# Fitting a nanobody to a thioredoxin family protein

The starting design is a nanobody that sits against its target, a Burkholderiaceae thioredoxin family protein, using both its framework and its CDR loops.

Target sequence: MKHLKPQARENTVLKMLLKGFFLLTFLGASASAFAGTQPYNKAQFDGALAHGKPVVIWFHASWCPTCRAQQPAVDRLATSSEMKDVTVFVADFDKETALEKALRVAQQSTFVVFRGGREVARSTGETDEQAIRATWGKAL

Starting nanobody: QVQLVESGGGLVQAEGSLRLSCLVSGDISSIYAMGWYRQAPGKQREFVARIDDDGDTDYADSVRGRFTISKDNSKKTLYLQMGSLQPEDTAVYYCRLGSHRSYWGQGTQVTVSS

Folding the sequences together gives this model.
Amino acid sequence: MKHLKPQARENTVLKMLLKGFFLLTFLGASASAFAGTQPYNKAQFDGALAHGKPVVIWFHASWCPTCRAQQPAVDRLATSSEMKDVTVFVADFDKETALEKALRVAQQSTFVVFRGGREVARSTGETDEQAIRATWGKAL
Amino acid sequence: QVQLVESGGGLVQAEGSLRLSCLVSGDISSIYAMGWYRQAPGKQREFVARIDDDGDTDYADSVRGRFTISKDNSKKTLYLQMGSLQPEDTAVYYCRLGSHRSYWGQGTQVTVSS
Repeated sequence: MKHLKPQARENTVLKMLLKGFFLLTFLGASASAFAGTQPYNKAQFDGALAHGKPVVIWFHASWCPTCRAQQPAVDRLATSSEMKDVTVFVADFDKETALEKALRVAQQSTFVVFRGGREVARSTGETDEQAIRATWGKAL
Repeated sequence: QVQLVESGGGLVQAEGSLRLSCLVSGDISSIYAMGWYRQAPGKQREFVARIDDDGDTDYADSVRGRFTISKDNSKKTLYLQMGSLQPEDTAVYYCRLGSHRSYWGQGTQVTVSS
């Protein structure tokens, strides 16, 4: 009566917790849907267009006051339920020179909008959220 | 290692002409385009003209027909011929080179007096 062996109970609970934790971790490690904006990546952009996904490209420069004025609207729209299916790329205007040539983008603060693999709208220098929403909405 | 040096700016009367030059130095690979931008007091930097590696050109509507962009690859020089200048053309003019990244010059002042 003096030699209780609690080890079996601890091991059973630990194994069940490890299986639950491993399963939860495995499911949690699955690919996550991106929300908001992401850095422009050519392979991801090409893939999004090939699958007919709605895409917006924002040509942004850190030295651009208009781009700073656009930021609040971009942040709200990119995380809105209205735009949840739109992939928003941020293209660094100073780095993405090949993309700028391909799309004939000459100026920072430009949005280029794609639907079904085709450009359907663009704007440059627009800071009004309602106008930006109307432009991005063409992707849907 | 890439440097762009603008020259040819100055004071000119309305309806006058200037020619800007941009000398490119350093090792330059994969040039996609070269261009001119300008920044007037109280405004943001704006596009003026572009010439791509194929020689195709594009202009802002405000300067189309008055300005001509050109390049001389043997001299590594970009030009902007500016005619029929107006006070609204007063700005600092910047040369831009689009390669694996953008390079900018320091700018040259153009002032058009009435």

Every structure and binding effect here is computed, with no experimental test. Residues are numbered sequentially along each chain, not by an antibody scheme.

In the binder's framework, Tyr37, Arg45, Phe47 and Trp104 cover a target patch formed by Trp63, Phe93 and Ala106. CDR3 lies along target Phe93, Asp94, Thr97 and Glu100, CDR1 rests on target Thr97 and Ala98, and CDR2 faces target Lys101 and Arg104. Each nanobody mutant is built from and compared with the working design, the best one so far.

## Polar residues in CDR3 and CDR2

Binder Ser102 nestles against target Asp94 and hydrogen-bonds to its backbone. S102E: keep or toss?

Prediction: Toss; binding worsens sharply. No reliable pose emerges, plausibly because a longer, negative side chain is unwelcome beside an aspartate.

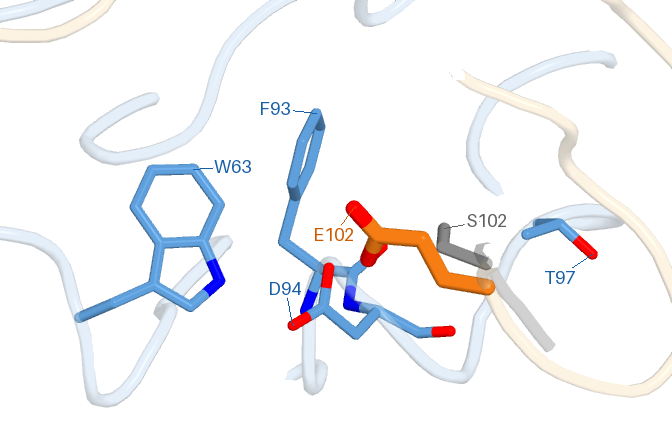
S102E is overlaid on the working design's pose near target Trp63, Phe93, Asp94 and Thr97, with the old side chain gray, the new one orange and target residues blue. The close-ups each come from a single predicted structure, whose polar contacts are dashed; the text follows the consensus of the predictions, so the two can differ.

Binder Asp54 only grazes target Lys101. Would D54E make a stronger or a weaker candidate?

Prediction: Much weaker, it seems. The mutant cannot be placed with confidence. The edit keeps the charge and adds just one methylene, so that faint contact does not explain the loss.

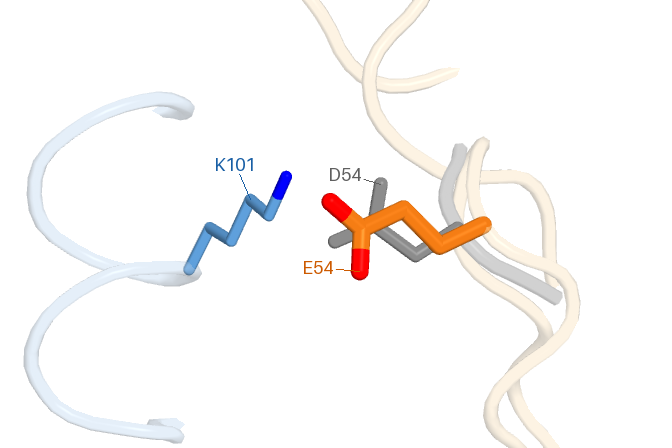
D54E is overlaid on the working design's pose beside target Lys101.

Does S102G, which strips the side chain from the binder serine against target Asp94, improve binding?

Prediction: No, it binds far worse. The pose becomes uncertain. With glutamate and glycine both failing, the site probably suits a small hydrogen-bonding side chain.

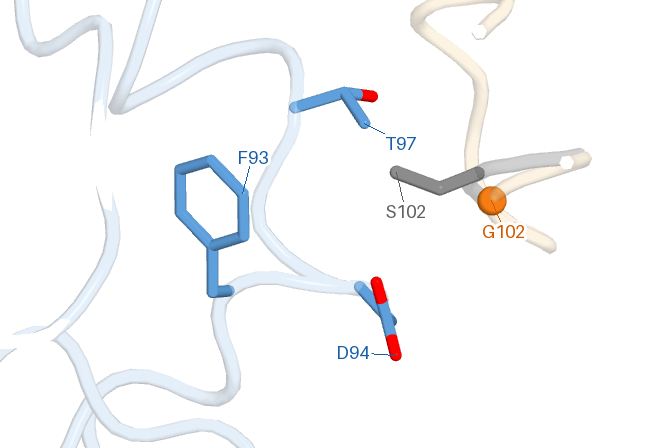
S102G is overlaid on the working design's pose near target Phe93, Asp94 and Thr97.

Binder Asp58 brushes target Arg104. Is D58S one to keep or toss?

Prediction: Toss; binding worsens. There is no dependable pose to inspect, but serine may give up a useful attraction to the positive arginine.

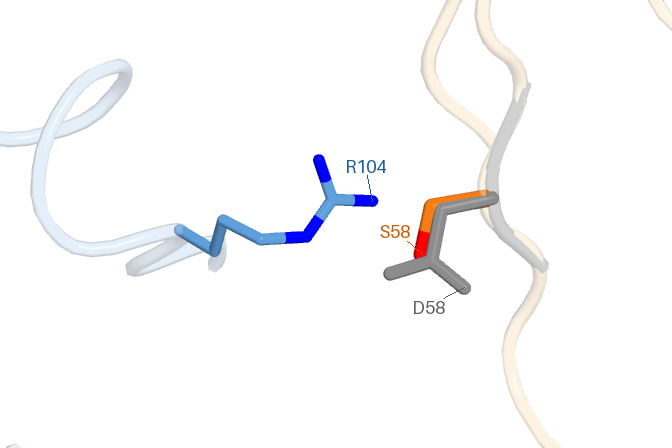
D58S is overlaid on the working design's pose beside target Arg104.

Binder Asp53 forms a salt bridge with target Lys101. Would the D53W mutant be stronger or weaker?

Prediction: Neither; it seems about equivalent. The nanobody adopts a different pose in which its Trp53 has no lasting partner, so the tie says little about the bridge's worth. The edit is not kept.

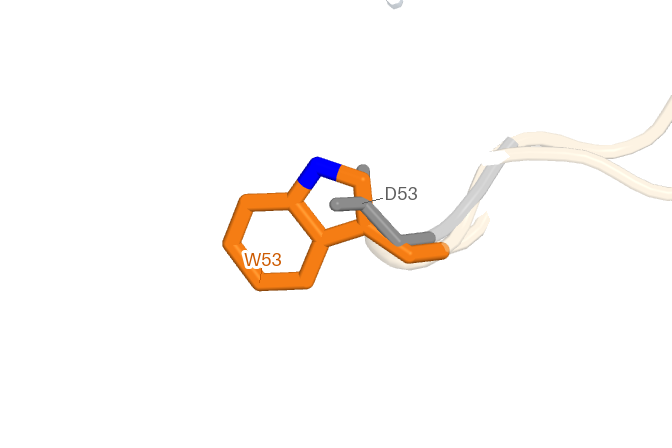
D53W is shown with the previous binder overlaid on the mutant's pose.

## The loops around target Thr97

Binder Ala33 has no consistent contact, while binder Ser99 hydrogen-bonds through its backbone to target Thr97. Does pairing A33G with S99L help?

Prediction: No, binding stays about the same. The pose changes, with binder Gly33 skimming target Trp63 and the backbone of binder Leu99 bonding to target Gln108. Neither edit carries forward.

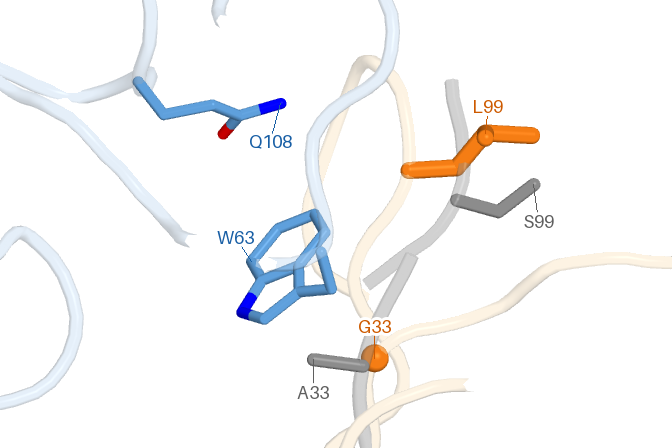
A33G and S99L are shown near target Trp63 and Gln108, with the previous binder overlaid on the mutant's pose.

Binder Ser99 and Ser102 hold target Thr97 and Asp94, respectively. S99D with S102A: keep or toss?

Prediction: Toss; binding falls steeply. No convincing pose remains. Losing the hydroxyl at binder position 102 would fit the earlier results, but the added aspartate, close to acidic target residues, could also be responsible.

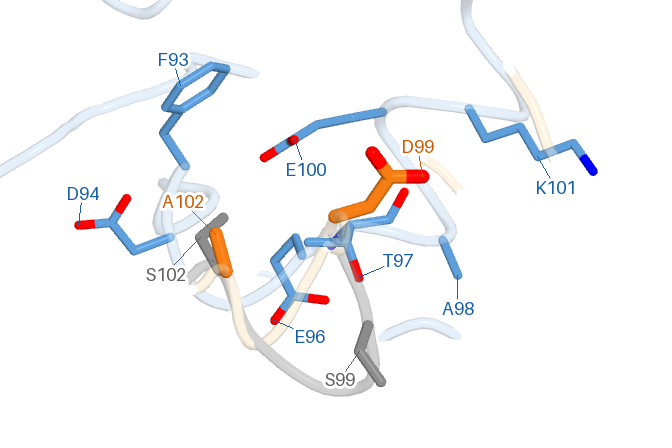
S99D and S102A are overlaid on the working design's pose near target residues including Asp94, Glu96, Thr97 and Glu100.

Binder Asp54 and Gly98 make only glancing contact with target Lys101 and Thr97, respectively. Would D54E plus G98M be stronger or weaker?

Prediction: Much stronger, it seems, and this becomes the working design. Binder Met98 rests against target Thr97, while binder Glu54 has no stable contact. Since D54E alone does badly, the gain probably comes from methionine supplying packing that glycine cannot.

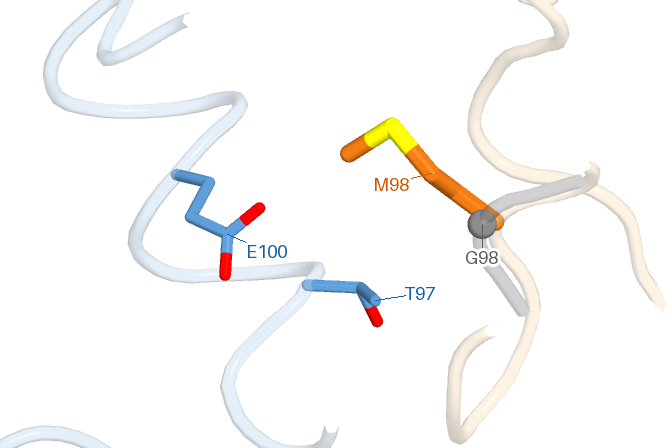
G98M is shown with target Thr97 and Glu100.

Binder Arg96 lies against target Phe93, bonds to its backbone and forms a salt bridge with target Glu100. Binder Ser99 still bonds to target Thr97. Do R96Y and S99A together improve binding?

Prediction: No, it is far worse. Binder Ala99 preserves the backbone bond, but binder Tyr96 hardly reaches target Glu100, and new contacts elsewhere do not compensate. The lost arginine is the likelier cause, though this pair cannot settle it.

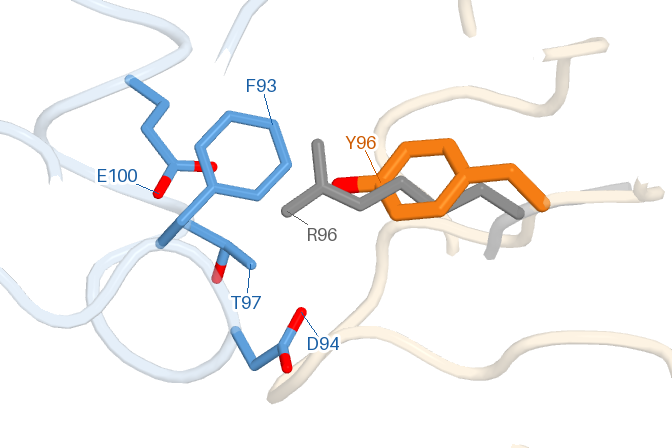
R96Y is shown with target Phe93, Asp94, Thr97 and Glu100.

## CDR2 and the target's basic patch

Binder Asp52 just reaches target Lys101. D52W: keep or toss?

Prediction: Keep; binding improves. Binder Trp52 lies against target Lys101 and Arg104, and binder Tyr32 also meets that lysine. A broad aromatic ring suits these long, positive side chains, which may outweigh losses that include binder Asp53's salt bridge.

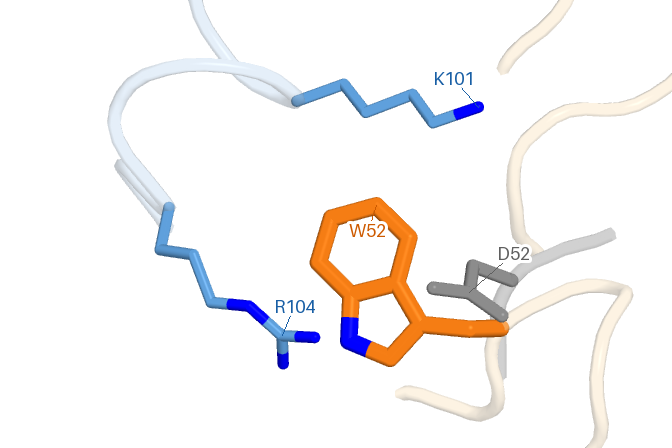
D52W is shown with target Lys101 and Arg104.

In this new working design, binder Asp58 forms a salt bridge with target Arg104. Would D58E be stronger or weaker?

Prediction: Stronger, it seems, so the edit stays. Binder Glu58 only brushes the arginine, while binder Ser102 gains a hydrogen bond to target Asp94. The charge is preserved, but the local contacts do not explain the improvement.

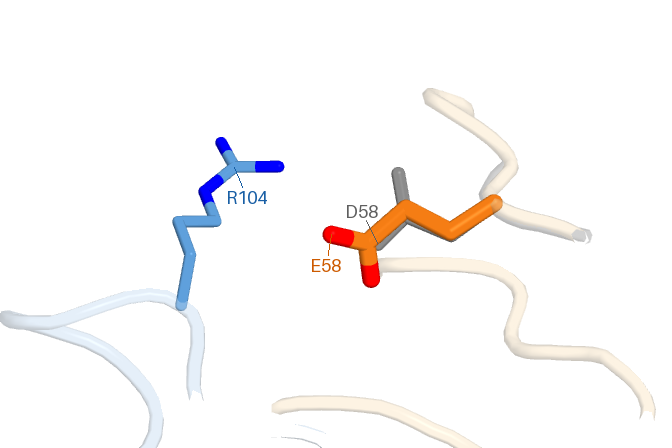
D58E is shown with target Arg104.

Binder Ala33 still lacks a regular partner, and binder Trp52 covers target Lys101 and Arg104. Does A33G with W52D bind better?

Prediction: No, it binds worse. Binder Asp52 scarcely meets the lysine, although binder Asp53 regains its salt bridge. Given the earlier gain from D52W alone, lost aromatic packing is the likely reason.

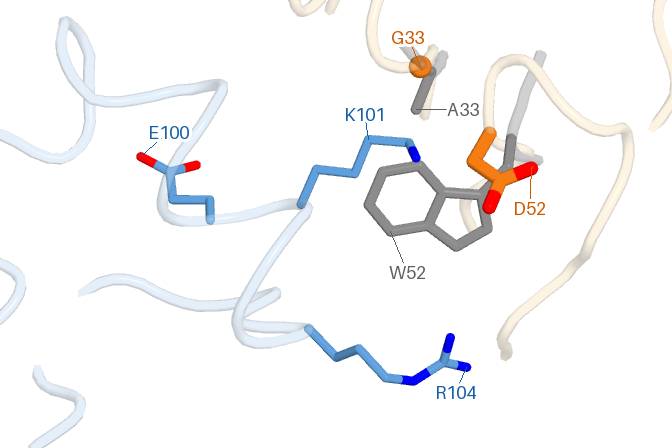
W52D and A33G are shown with target Glu100, Lys101 and Arg104.

Binder Arg50 hydrogen-bonds to the backbone of target Val105 and leans on target Ala106. R50D: keep or toss?

Prediction: Toss; binding worsens greatly. Binder Asp50 loses the bond and only skims the alanine. Binder Asp53, Asp56 and Glu58 all gain salt bridges to the basic patch, suggesting that arginine's reach to the target backbone matters more than extra charge pairing.

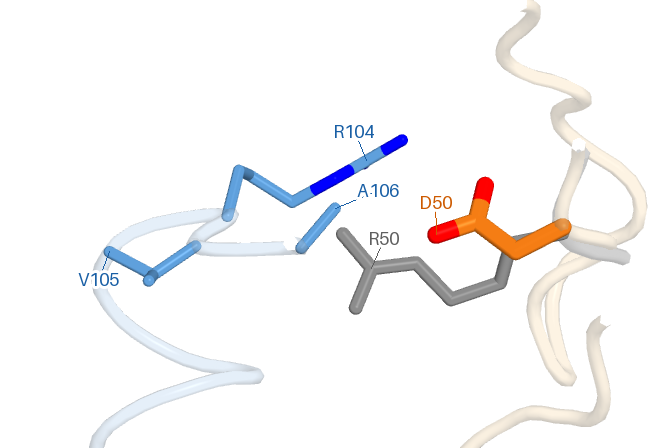
R50D is shown with target Arg104, Val105 and Ala106.

## Along the target helix and its flanking loops

Binder Tyr32 rests on target Thr97, Ala98 and Lys101. Would Y32W make a stronger or a weaker candidate?

Prediction: Neither; it looks about equal. Binder Trp32 keeps the threonine and alanine contacts but loses the lysine. Either ring appears to serve, and the working design retains tyrosine.

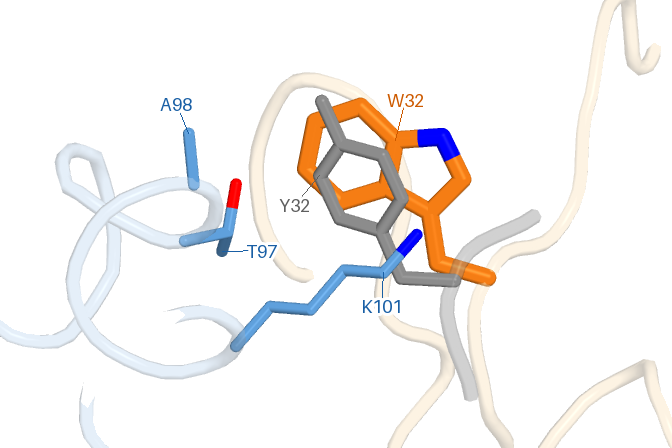
Y32W is shown with target Thr97, Ala98 and Lys101.

Binder Glu58 lightly touches target Arg104. Does E58L improve binding?

Prediction: No, it binds far worse. Binder Leu58 grazes target Ala106, and binder Arg50 loses its packing there. Together with D58S, this suggests that a negative charge is useful here even without a close salt bridge.

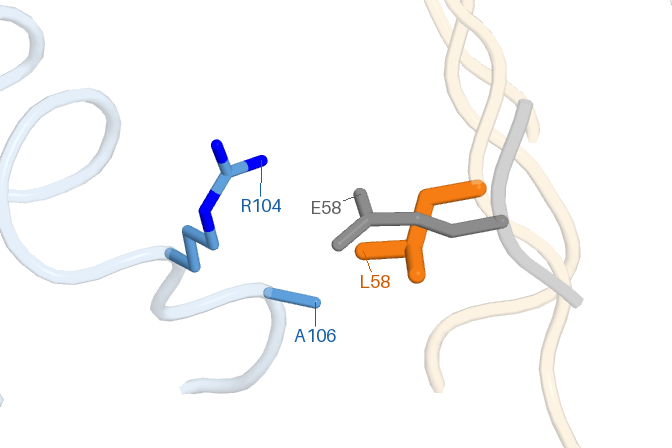
E58L is shown with target Arg104 and Ala106.

Binder Arg96 still links target Phe93 and Glu100. R96V: keep or toss?

Prediction: Toss; binding drops sharply. The mutant has no trustworthy pose. Valine, like tyrosine, lacks arginine's flexible reach and positive, hydrogen-bonding tip, which probably anchor this part of CDR3.

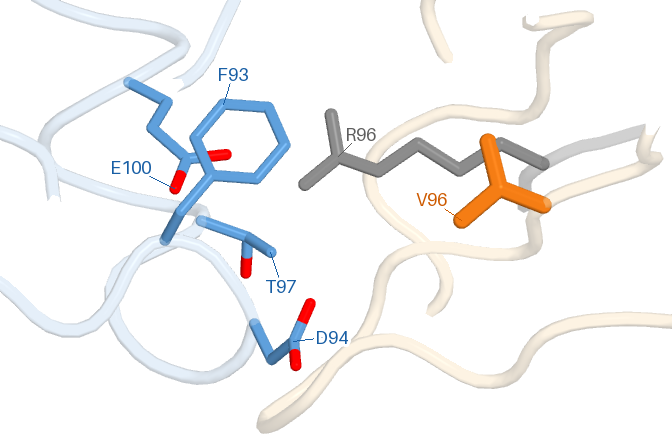
R96V is overlaid on the working design's pose near target Phe93, Asp94, Thr97 and Glu100.

## What this target wants

The best design carries D52W, D54E, D58E and G98M. It is predicted to bind far better than the start, with a confidently modeled interface.

Final nanobody: QVQLVESGGGLVQAEGSLRLSCLVSGDISSIYAMGWYRQAPGKQREFVARIWDEGDTEYADSVRGRFTISKDNSKKTLYLQMGSLQPEDTAVYYCRLMSHRSYWGQGTQVTVSS

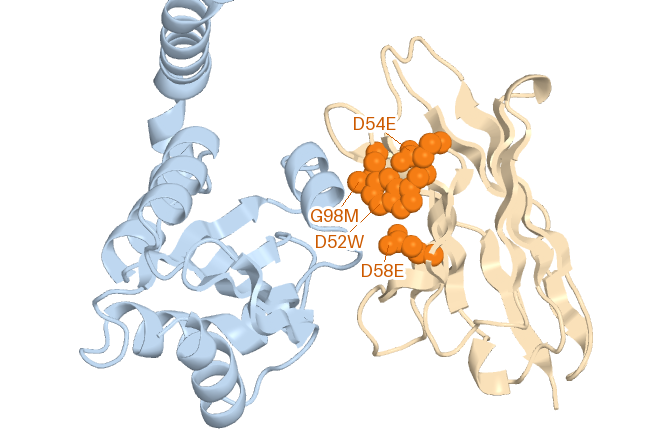
The final complex is shown with the target pale blue, the binder pale orange and the side chains that differ from the start as orange spheres.

The predictions favor a binder whose framework aromatics, Tyr37, Phe47 and Trp104, cover target Phe93, Ala106 and Trp63, although no mutant probes them. In CDR3, they favor Arg96 spanning target Phe93 and Glu100, a small, polar Ser102 at target Asp94, and probably Met98 packing against target Thr97. In CDR1, either tyrosine or tryptophan serves at position 32.

In CDR2, the predicted preferences are a long Arg50 reaching the backbone of target Val105, an aromatic Trp52 across target Lys101 and Arg104, and an acid at position 58, preferably glutamate. Binder Glu54 shows no benefit of its own. The models argue against replacing either binder arginine, swapping binder Ser102 for glutamate or glycine, or neutralizing position 58. They also caution against simply matching the basic patch with acids: at binder positions 50 and 52, side chains that reach and pack are expected to bind better than aspartate.